The target is an HTH hxlR-type domain-containing protein from an unclassified Prevotella.

Target sequence: MDKNNNICLGDTLFPDCPVRNILARIGDKWSLLLMHQMMHHQEPMRFSDIRKAIPDISQKVLTSTLRNLEADGFLVRKVYAEVPPHTEYTLTPRAHSFMAACRPMVDWAIDNFAAIMKDRIKTSARRTHCEGASA

Starting binder sequence: GKEELLAQRAEVNKAMDENDRAKDEFVRLADESGDGEERRRNNLLVIIAAQIQILRVADYPRLEAAAASQ

Modelled complex:
Amino acid sequence: MDKNNNICLGDTLFPDCPVRNILARIGDKWSLLLMHQMMHHQEPMRFSDIRKAIPDISQKVLTSTLRNLEADGFLVRKVYAEVPPHTEYTLTPRAHSFMAACRPMVDWAIDNFAAIMKDRIKTSARRTHCEGASA
Amino acid sequence: GKEELLAQRAEVNKAMDENDRAKDEFVRLADESGDGEERRRNNLLVIIAAQIQILRVADYPRLEAAAASQ
């Protein structure tokens, strides 16, 4: 009997795995856009600041997205007792850790996309030895 | 110009919306599965869909900046 069932990437890709369950909850457009914008903007952000950073999001969707991310511990909501009072949202260390875990794939894609597209164009245009015909 | 970039942004938003719908369907199919094989396949598709979305989200601010005609 195997001693450790969580050894490899294969185990994390299969039933009851934490990776799938986390990504099912927060791997959607709005959750990812929200965390991305908050990470690249000066924190903390007010509701209106977030709407300006994500102009296509409706107020209803932003409210539910913020609630869900707060519930899962990816952001905290803080009310400041001012006149008038205001509310700010801040990413937690959990959210920063998650976004950092996403970064290598993003960086790889950014670094390799141009070269990949250049190779596609070469293949589409000609066989292996037709490169010089581009003149 | 600006109209082309706005159309590109709209196309990316549509692709992101379609991707979310597909991911939700894979979640539903996995949750309905009582067997290991089909559930595992759909769980993998959830992960792949989310990773594609992560990549699209990373590119989205660039499209916003380009549409603003810098």
């Amino acid at each position: 009997m195997d001693k450790n069932n969580n050894i490899c990437l294969g185990d994390t890709l299969f039933p009851d795995c934490p990776v799938r369950n986390i990504l099912a909850r927060i791997g959607d457009k709005w959750s990812l856009l929200l965390m991305h914008q908050m990470m690249h903007h000066q924190e903390p952000m007010r509701f209106s600041d977030i709407r300006k950073a994500i102009p296509d999001i409706s107020q209803k969707v932003l409210t539910s997205t913020l609630r869900n991310l707060e519930a899962d511990g990816f952001l905290v909501r803080k009310v400041y007792a001012e006149v008038p009072p205001h509310t700010e949202y801040t990413l937690t260390p959990r959210a920063h850790s998650f976004m950092a875990a996403c970064r290598p794939m993003v960086d790889w894609a950014i670094d390799n996309f141009a070269a990949i597209m250049k190779d596609r164009i070469k293949t589409s245009a000609r066989r292996t030895h037709c490169e010089g015909a581009s003149a | 110009g600006k109209e082309e970039l706005l159309a590109q942004r709209a196309e990316v938003n549509k692709a992101m919306d379609e991707n979310d719908r597909a991911k939700d369907e894979f979640v539903r199919l996995a949750d309905e599965s009582g067997d290991g094989e089909e559930r595992r396949r759909n769980n993998l598709l959830v992960i792949i869909a989310a990773q594609i979305q992560i990549l699209r989200v990373a590119d989205y601010p660039r499209l916003e900046a380009a549409a603003a005609s810098q």

All structures here are computational predictions, and each outcome was calculated from the modelled interface rather than measured.

The first variant, V27Q/Q53S, ranked far worse than the starting binder and could not be placed reliably on the target. Binder Val27 had rested against target Ala24, and binder Gln53 against target Lys29 and Leu32. One edit made a nonpolar contact polar and the other shortened a side chain, so either could have been responsible.

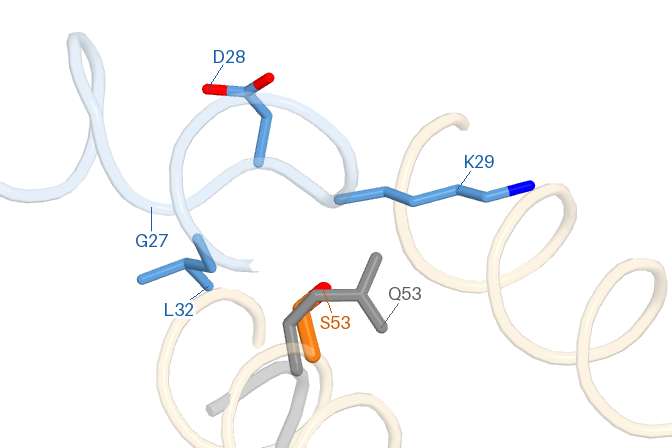
Q53S laid onto the parent's pose near target Lys29 and Leu32, with the old side chain gray, the new one orange and target residues blue. Here and below, any dashes link polar atoms that lie close in one sampled model; a bond that most other predictions lack is treated as absent in the text.

N43D also ranked far below the parent sequence, leaving the binding mode uncertain. Binder Asn43 had lain against target Arg20 and hydrogen-bonded to it. An aspartate might seem a natural partner for arginine, but this site probably favors a neutral amide, which is less costly to shield from water.

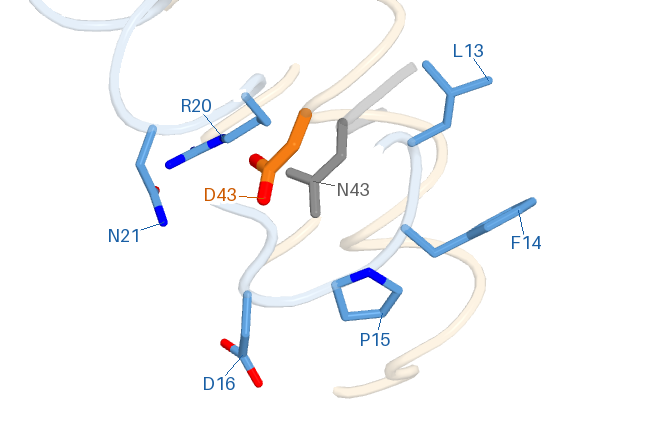
N43D laid onto the parent's pose near target Phe14, Asp16 and Arg20.

I54M left the ranking about level. Methionine kept the isoleucine's contacts with target Leu32 and Cys102 and also reached Phe98. Elsewhere, the binder gained contacts with target His40 and Ala53, while its Ala58 lost target Val106. The position apparently accepted either hydrophobic shape, and the parent sequence was kept.

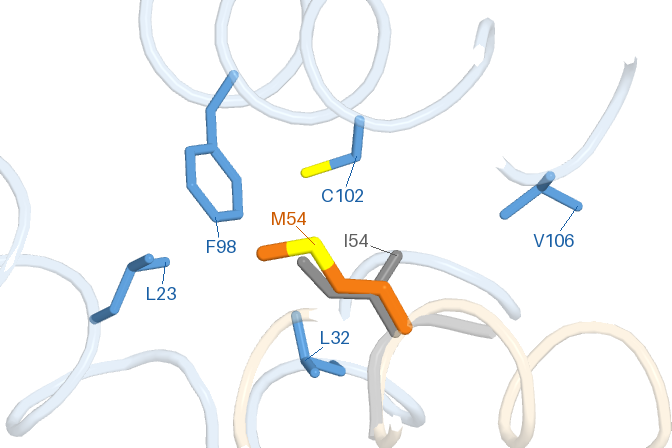
I54M among target Leu32, Phe98 and Cys102.

V46D was expected to hurt badly, and its position on the target could not be predicted with confidence. Binder Val46 had fitted against target Arg20 and Ala24. Burying a carboxylate there probably cost more than the nearby arginine could repay.

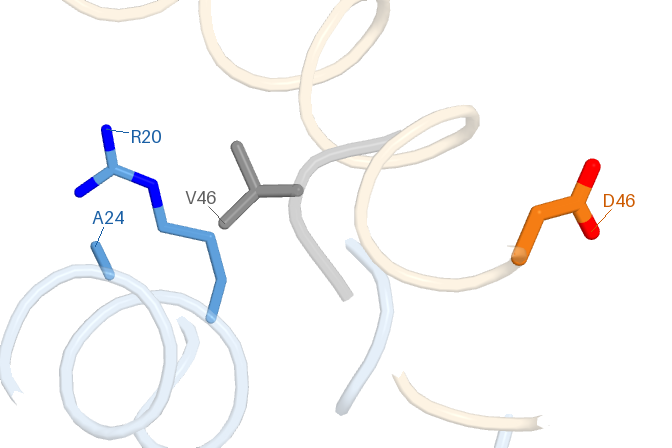
V46D laid onto the parent's pose beside target Arg20 and Ala24.

P61V/A67V ranked better and became the parent sequence. Binder Pro61 had only grazed target His36 and Gln37, whereas valine settled against His36. Binder Arg62 also gained contact with target Ile110, although binder Asn13 lost its hydrogen bond to target Asp56. Position 67 had no lasting target contact before or after. Replacing a proline may have improved the second helix, but neither edit was tested alone.

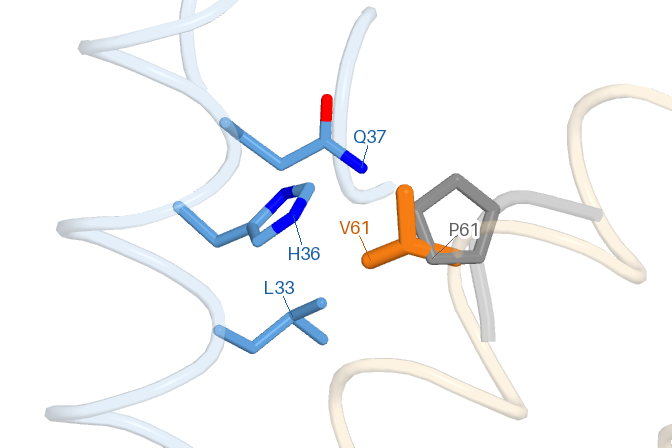
P61V near target Leu33, His36 and Gln37.

Q51L was expected to help, and it was carried forward. In the binder's second helix, both glutamine and leucine lay against target Met105. The partner was unchanged, so the gain likely came from matching a nonpolar methionine with a nonpolar side chain.

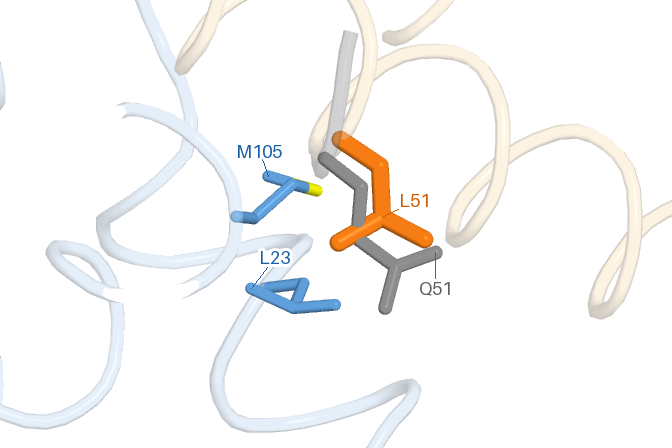
Q51L with target Leu23 and Met105.

With R39N/V57H, the ranking fell far below that of the parent sequence, and no dependable complex emerged. Binder Arg39 had leaned on target Phe14, and binder Val57 on target Leu32 and Leu33. Asparagine may have been too short, or histidine too bulky and polar for the leucines.

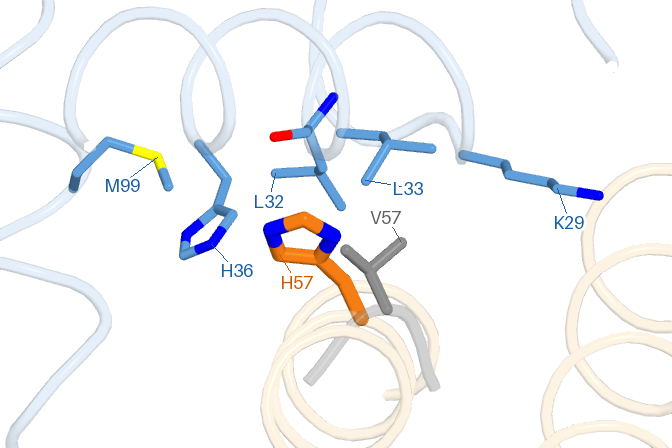
V57H near target Leu32, Leu33 and His36.

K23M made little difference to the ranking and was not adopted at this point. Binder Lys23, in the first helix, had hydrogen-bonded to the backbone of target Ala24 and touched Asp28. Methionine kept only the Asp28 contact, and binder Gln53 lost its own contact with that residue. The lysine's charge and hydrogen bond seemed dispensable.

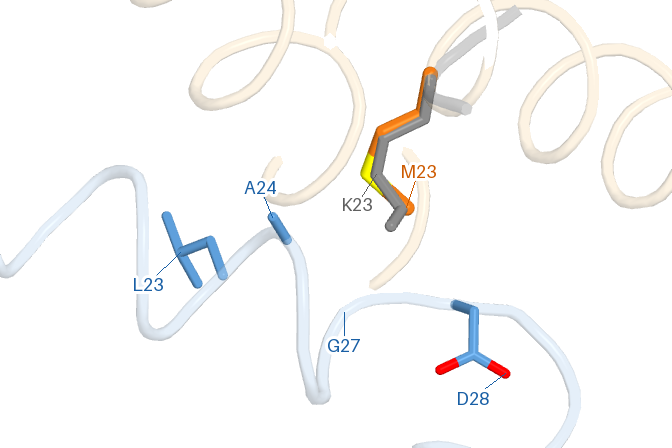
K23M beside target Ala24, Gly27 and Asp28.

R62K ranked about the same as the parent sequence, which stayed in place. Binder Arg62 had rested on target Ile110, and lysine only brushed it, suggesting that this contact contributed little.

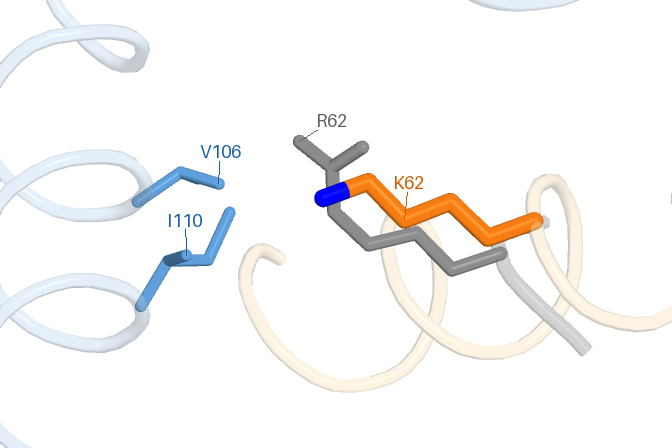
R62K near target Val106 and Ile110.

L6K/R9M/F26Y ranked worse. None of these positions in the binder's first helix touched the target consistently, before or after, so the contacts did not explain the loss.

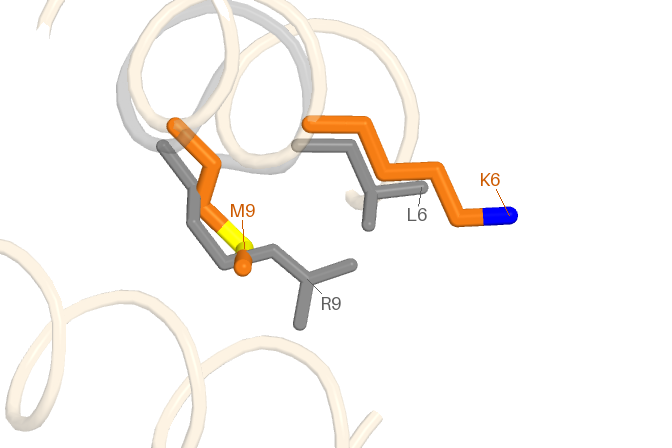
L6K and R9M, with no target residue close enough to be drawn.

D17N/R40E/A65E was expected to hurt severely, and the binder no longer had a well-defined place on the target. The edits removed the charge behind binder Asp17's salt bridge to target Lys29 and reversed the charge of binder Arg40, which had lain against target Phe14. Position 65 had made no stable contact. The first two edits were the more obvious suspects, but their effects could not be separated.

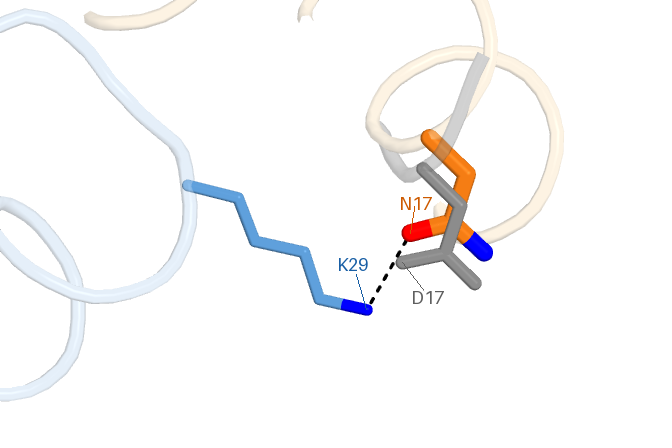
D17N near target Lys29.

G36S/R40E/V46T likewise ranked far worse. Binder Glu40 lost the arginine's contact with target Phe14, while binder Thr46 still met target Arg20 and Ala24, and position 36 stayed out of contact. Nearby contacts shifted, with target Leu23 meeting binder Leu51 instead of Ile47. R40E had now appeared in two large losses, which cast suspicion on it, although threonine's hydroxyl could also have been unwelcome at a nonpolar site.

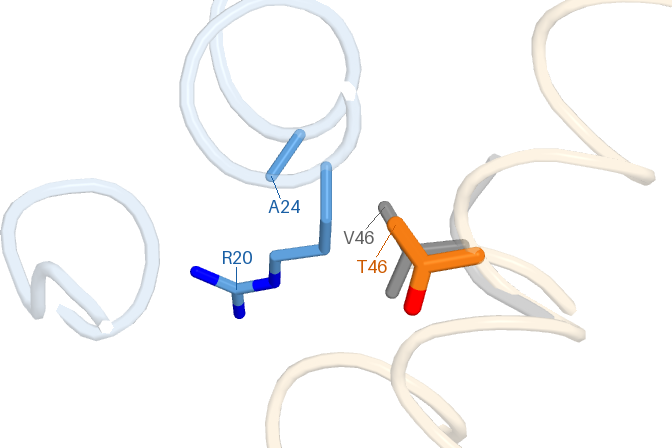
V46T against target Arg20 and Ala24.

D20S ranked below the parent sequence. Binder Asp20 had sat close to the like charge of target Asp28, so removing it might have looked useful. Serine kept the hydrogen bond to the backbone of target Lys29 but lost the close fit against Asp28 and Lys29, while binder Lys23 gained target Gly27. The aspartate's fit, and perhaps its attraction to Lys29, apparently outweighed the repulsion.

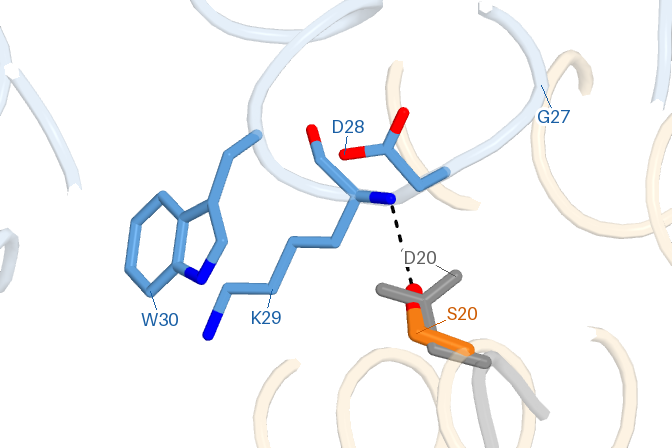
D20S beside target Asp28 and Lys29.

R39D was expected to hurt greatly. Binder Arg39 had lain against target Phe14, whereas aspartate made no lasting target contact. A long, positive side chain suits an aromatic ring, and a short, negative one may also have been repelled by target Asp11. This edit alone caused a large loss, so R39N may well have contributed to the earlier one.

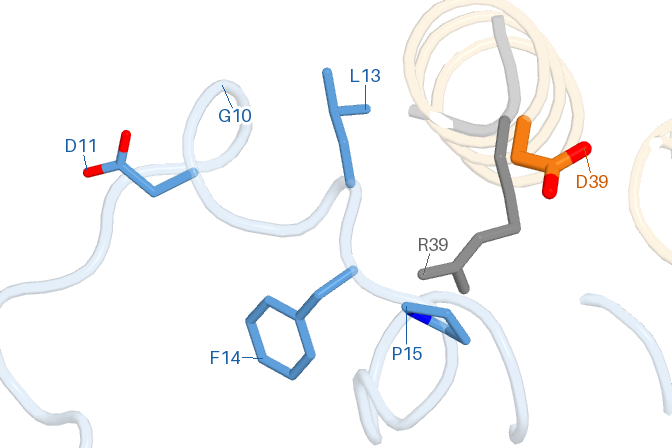
R39D near target Asp11 and Phe14.

R9M/K23M/D59A ranked better and became the parent sequence. As before, binder Met23 kept target Asp28 but gave up the hydrogen bond to Ala24, and binder Gln53 lost Asp28. Positions 9 and 59 had no consistent target contact in either form. Since K23M alone had been neutral, the gain presumably involved one or both of the other edits, though the contacts did not reveal how.

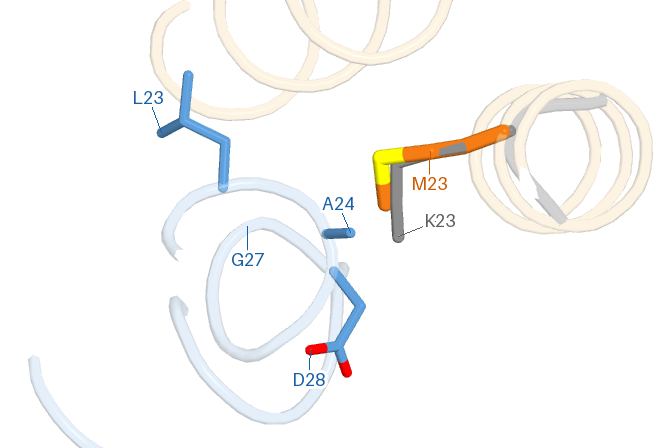
K23M near target Ala24 and Asp28.

R56L improved the ranking again and was carried forward. Neither arginine nor leucine at this position in the second helix held a contact with the target. However, binder Asn43 gained target Phe14, and binder Gln53 regained target Asp28. The benefit was probably indirect, perhaps through a small change in how the helix sat.

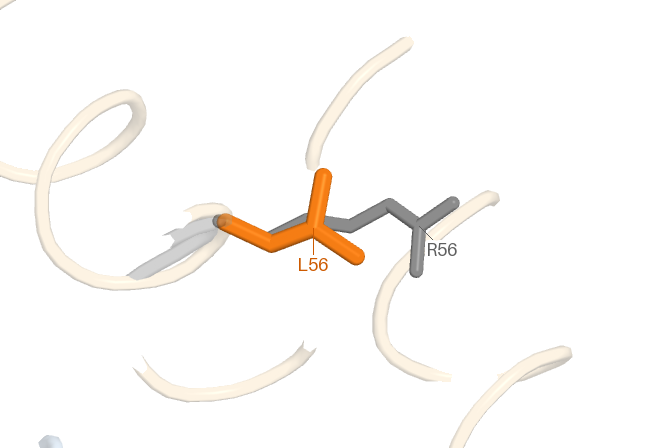
R56L, with no target residue close enough to be drawn.

A30V/Q53F ranked far worse, with no trustworthy placement of the binder. Binder Ala30 had only skimmed target Arg20, while binder Gln53 had fitted among target Asp28, Lys29 and Leu32. A rigid aromatic ring may have crowded that partly charged site. Both shrinking and enlarging Gln53 had now accompanied large losses, though always alongside another edit.

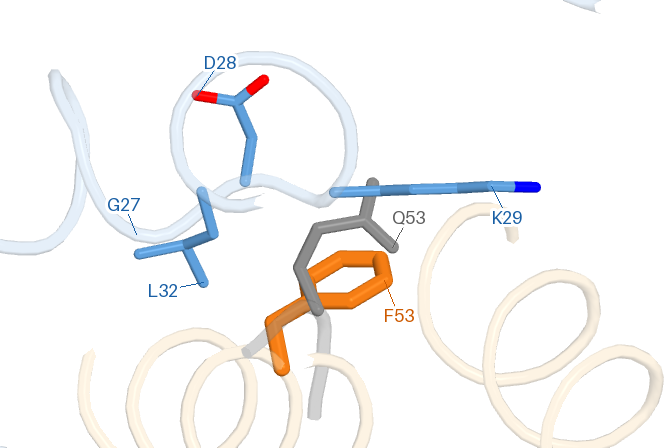
Q53F near target Asp28, Lys29 and Leu32.

D17L was expected to hurt. Binder Asp17 had formed a salt bridge with target Lys29, and leucine hardly reached the lysine. Losing that charge pair was the likely cause.

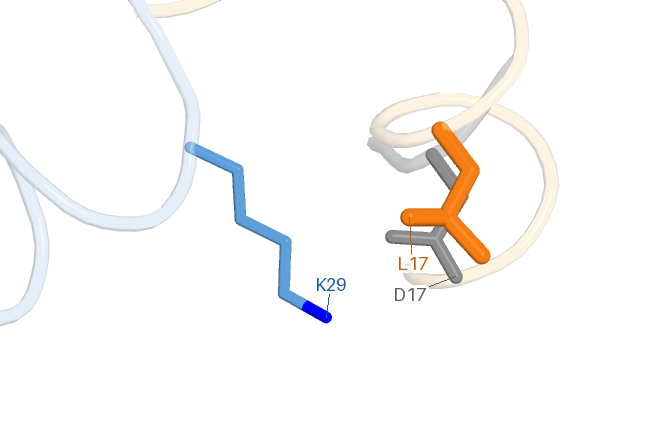
D17L near target Lys29.

L6K/G36S left the ranking essentially unchanged and was not kept. Neither binder position engaged the target before or after. This suggested that the losses in earlier variants containing these edits came mainly from the accompanying changes.

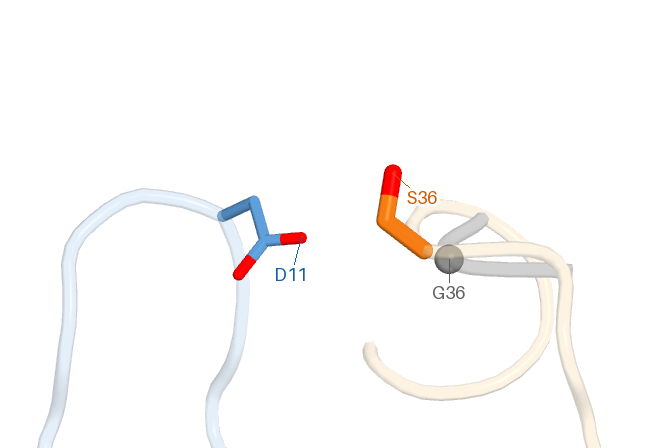
G36S near target Asp11.

The best design overall was the parent sequence established by R56L, carrying R9M/K23M/Q51L/R56L/D59A/P61V/A67V. It ranked far better than the starting binder, and its interface was predicted with confidence.

Final binder sequence: GKEELLAQMAEVNKAMDENDRAMDEFVRLADESGDGEERRRNNLLVIIAALIQILLVAAYVRLEAAVASQ

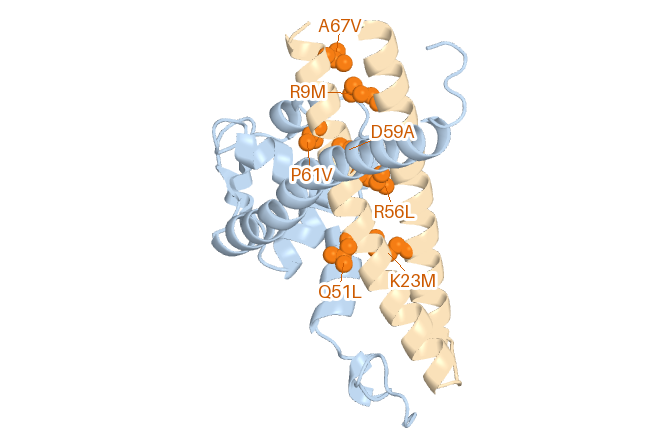
The whole final complex, with the target pale blue, the binder pale orange and side chains that differ from the start as orange spheres.

For this target, the predictions favor a largely nonpolar face on the binder's second helix. In the final model, binder Val46, Ile47 and Ala50 covered the target stretch from Val19 to Ala24. Binder Leu51, Ile54, Leu55 and Ala58 met the patch formed by target Leu32, Cys102, Met105 and Val106, while binder Val57, Tyr60 and Val61 covered target Leu32, Leu33 and His36. Leucine was preferred to glutamine at position 51, and position 54 accepted isoleucine or methionine.

Around that face, the predictions favor specific polar partners. Target Lys29 was best served by aspartates at binder positions 17 and 20, with Gln53 alongside. Target Arg20 formed a salt bridge with binder Asp31 and a hydrogen bond with the neutral Asn43. Arginines appeared to suit binder positions 39 and 40 near target Phe14, and Arg40 also paired with target Asp11 in the final model. Positions 23 and 62 tolerated the substitutions tried.

The predictions argue most clearly against aspartate at binder positions 39, 43 and 46, and against giving up Asp17 or Asp20. Glutamate at 40, histidine at 57 and a much smaller or larger residue at 53 also look unfavorable, although these were seen only in combination with other edits.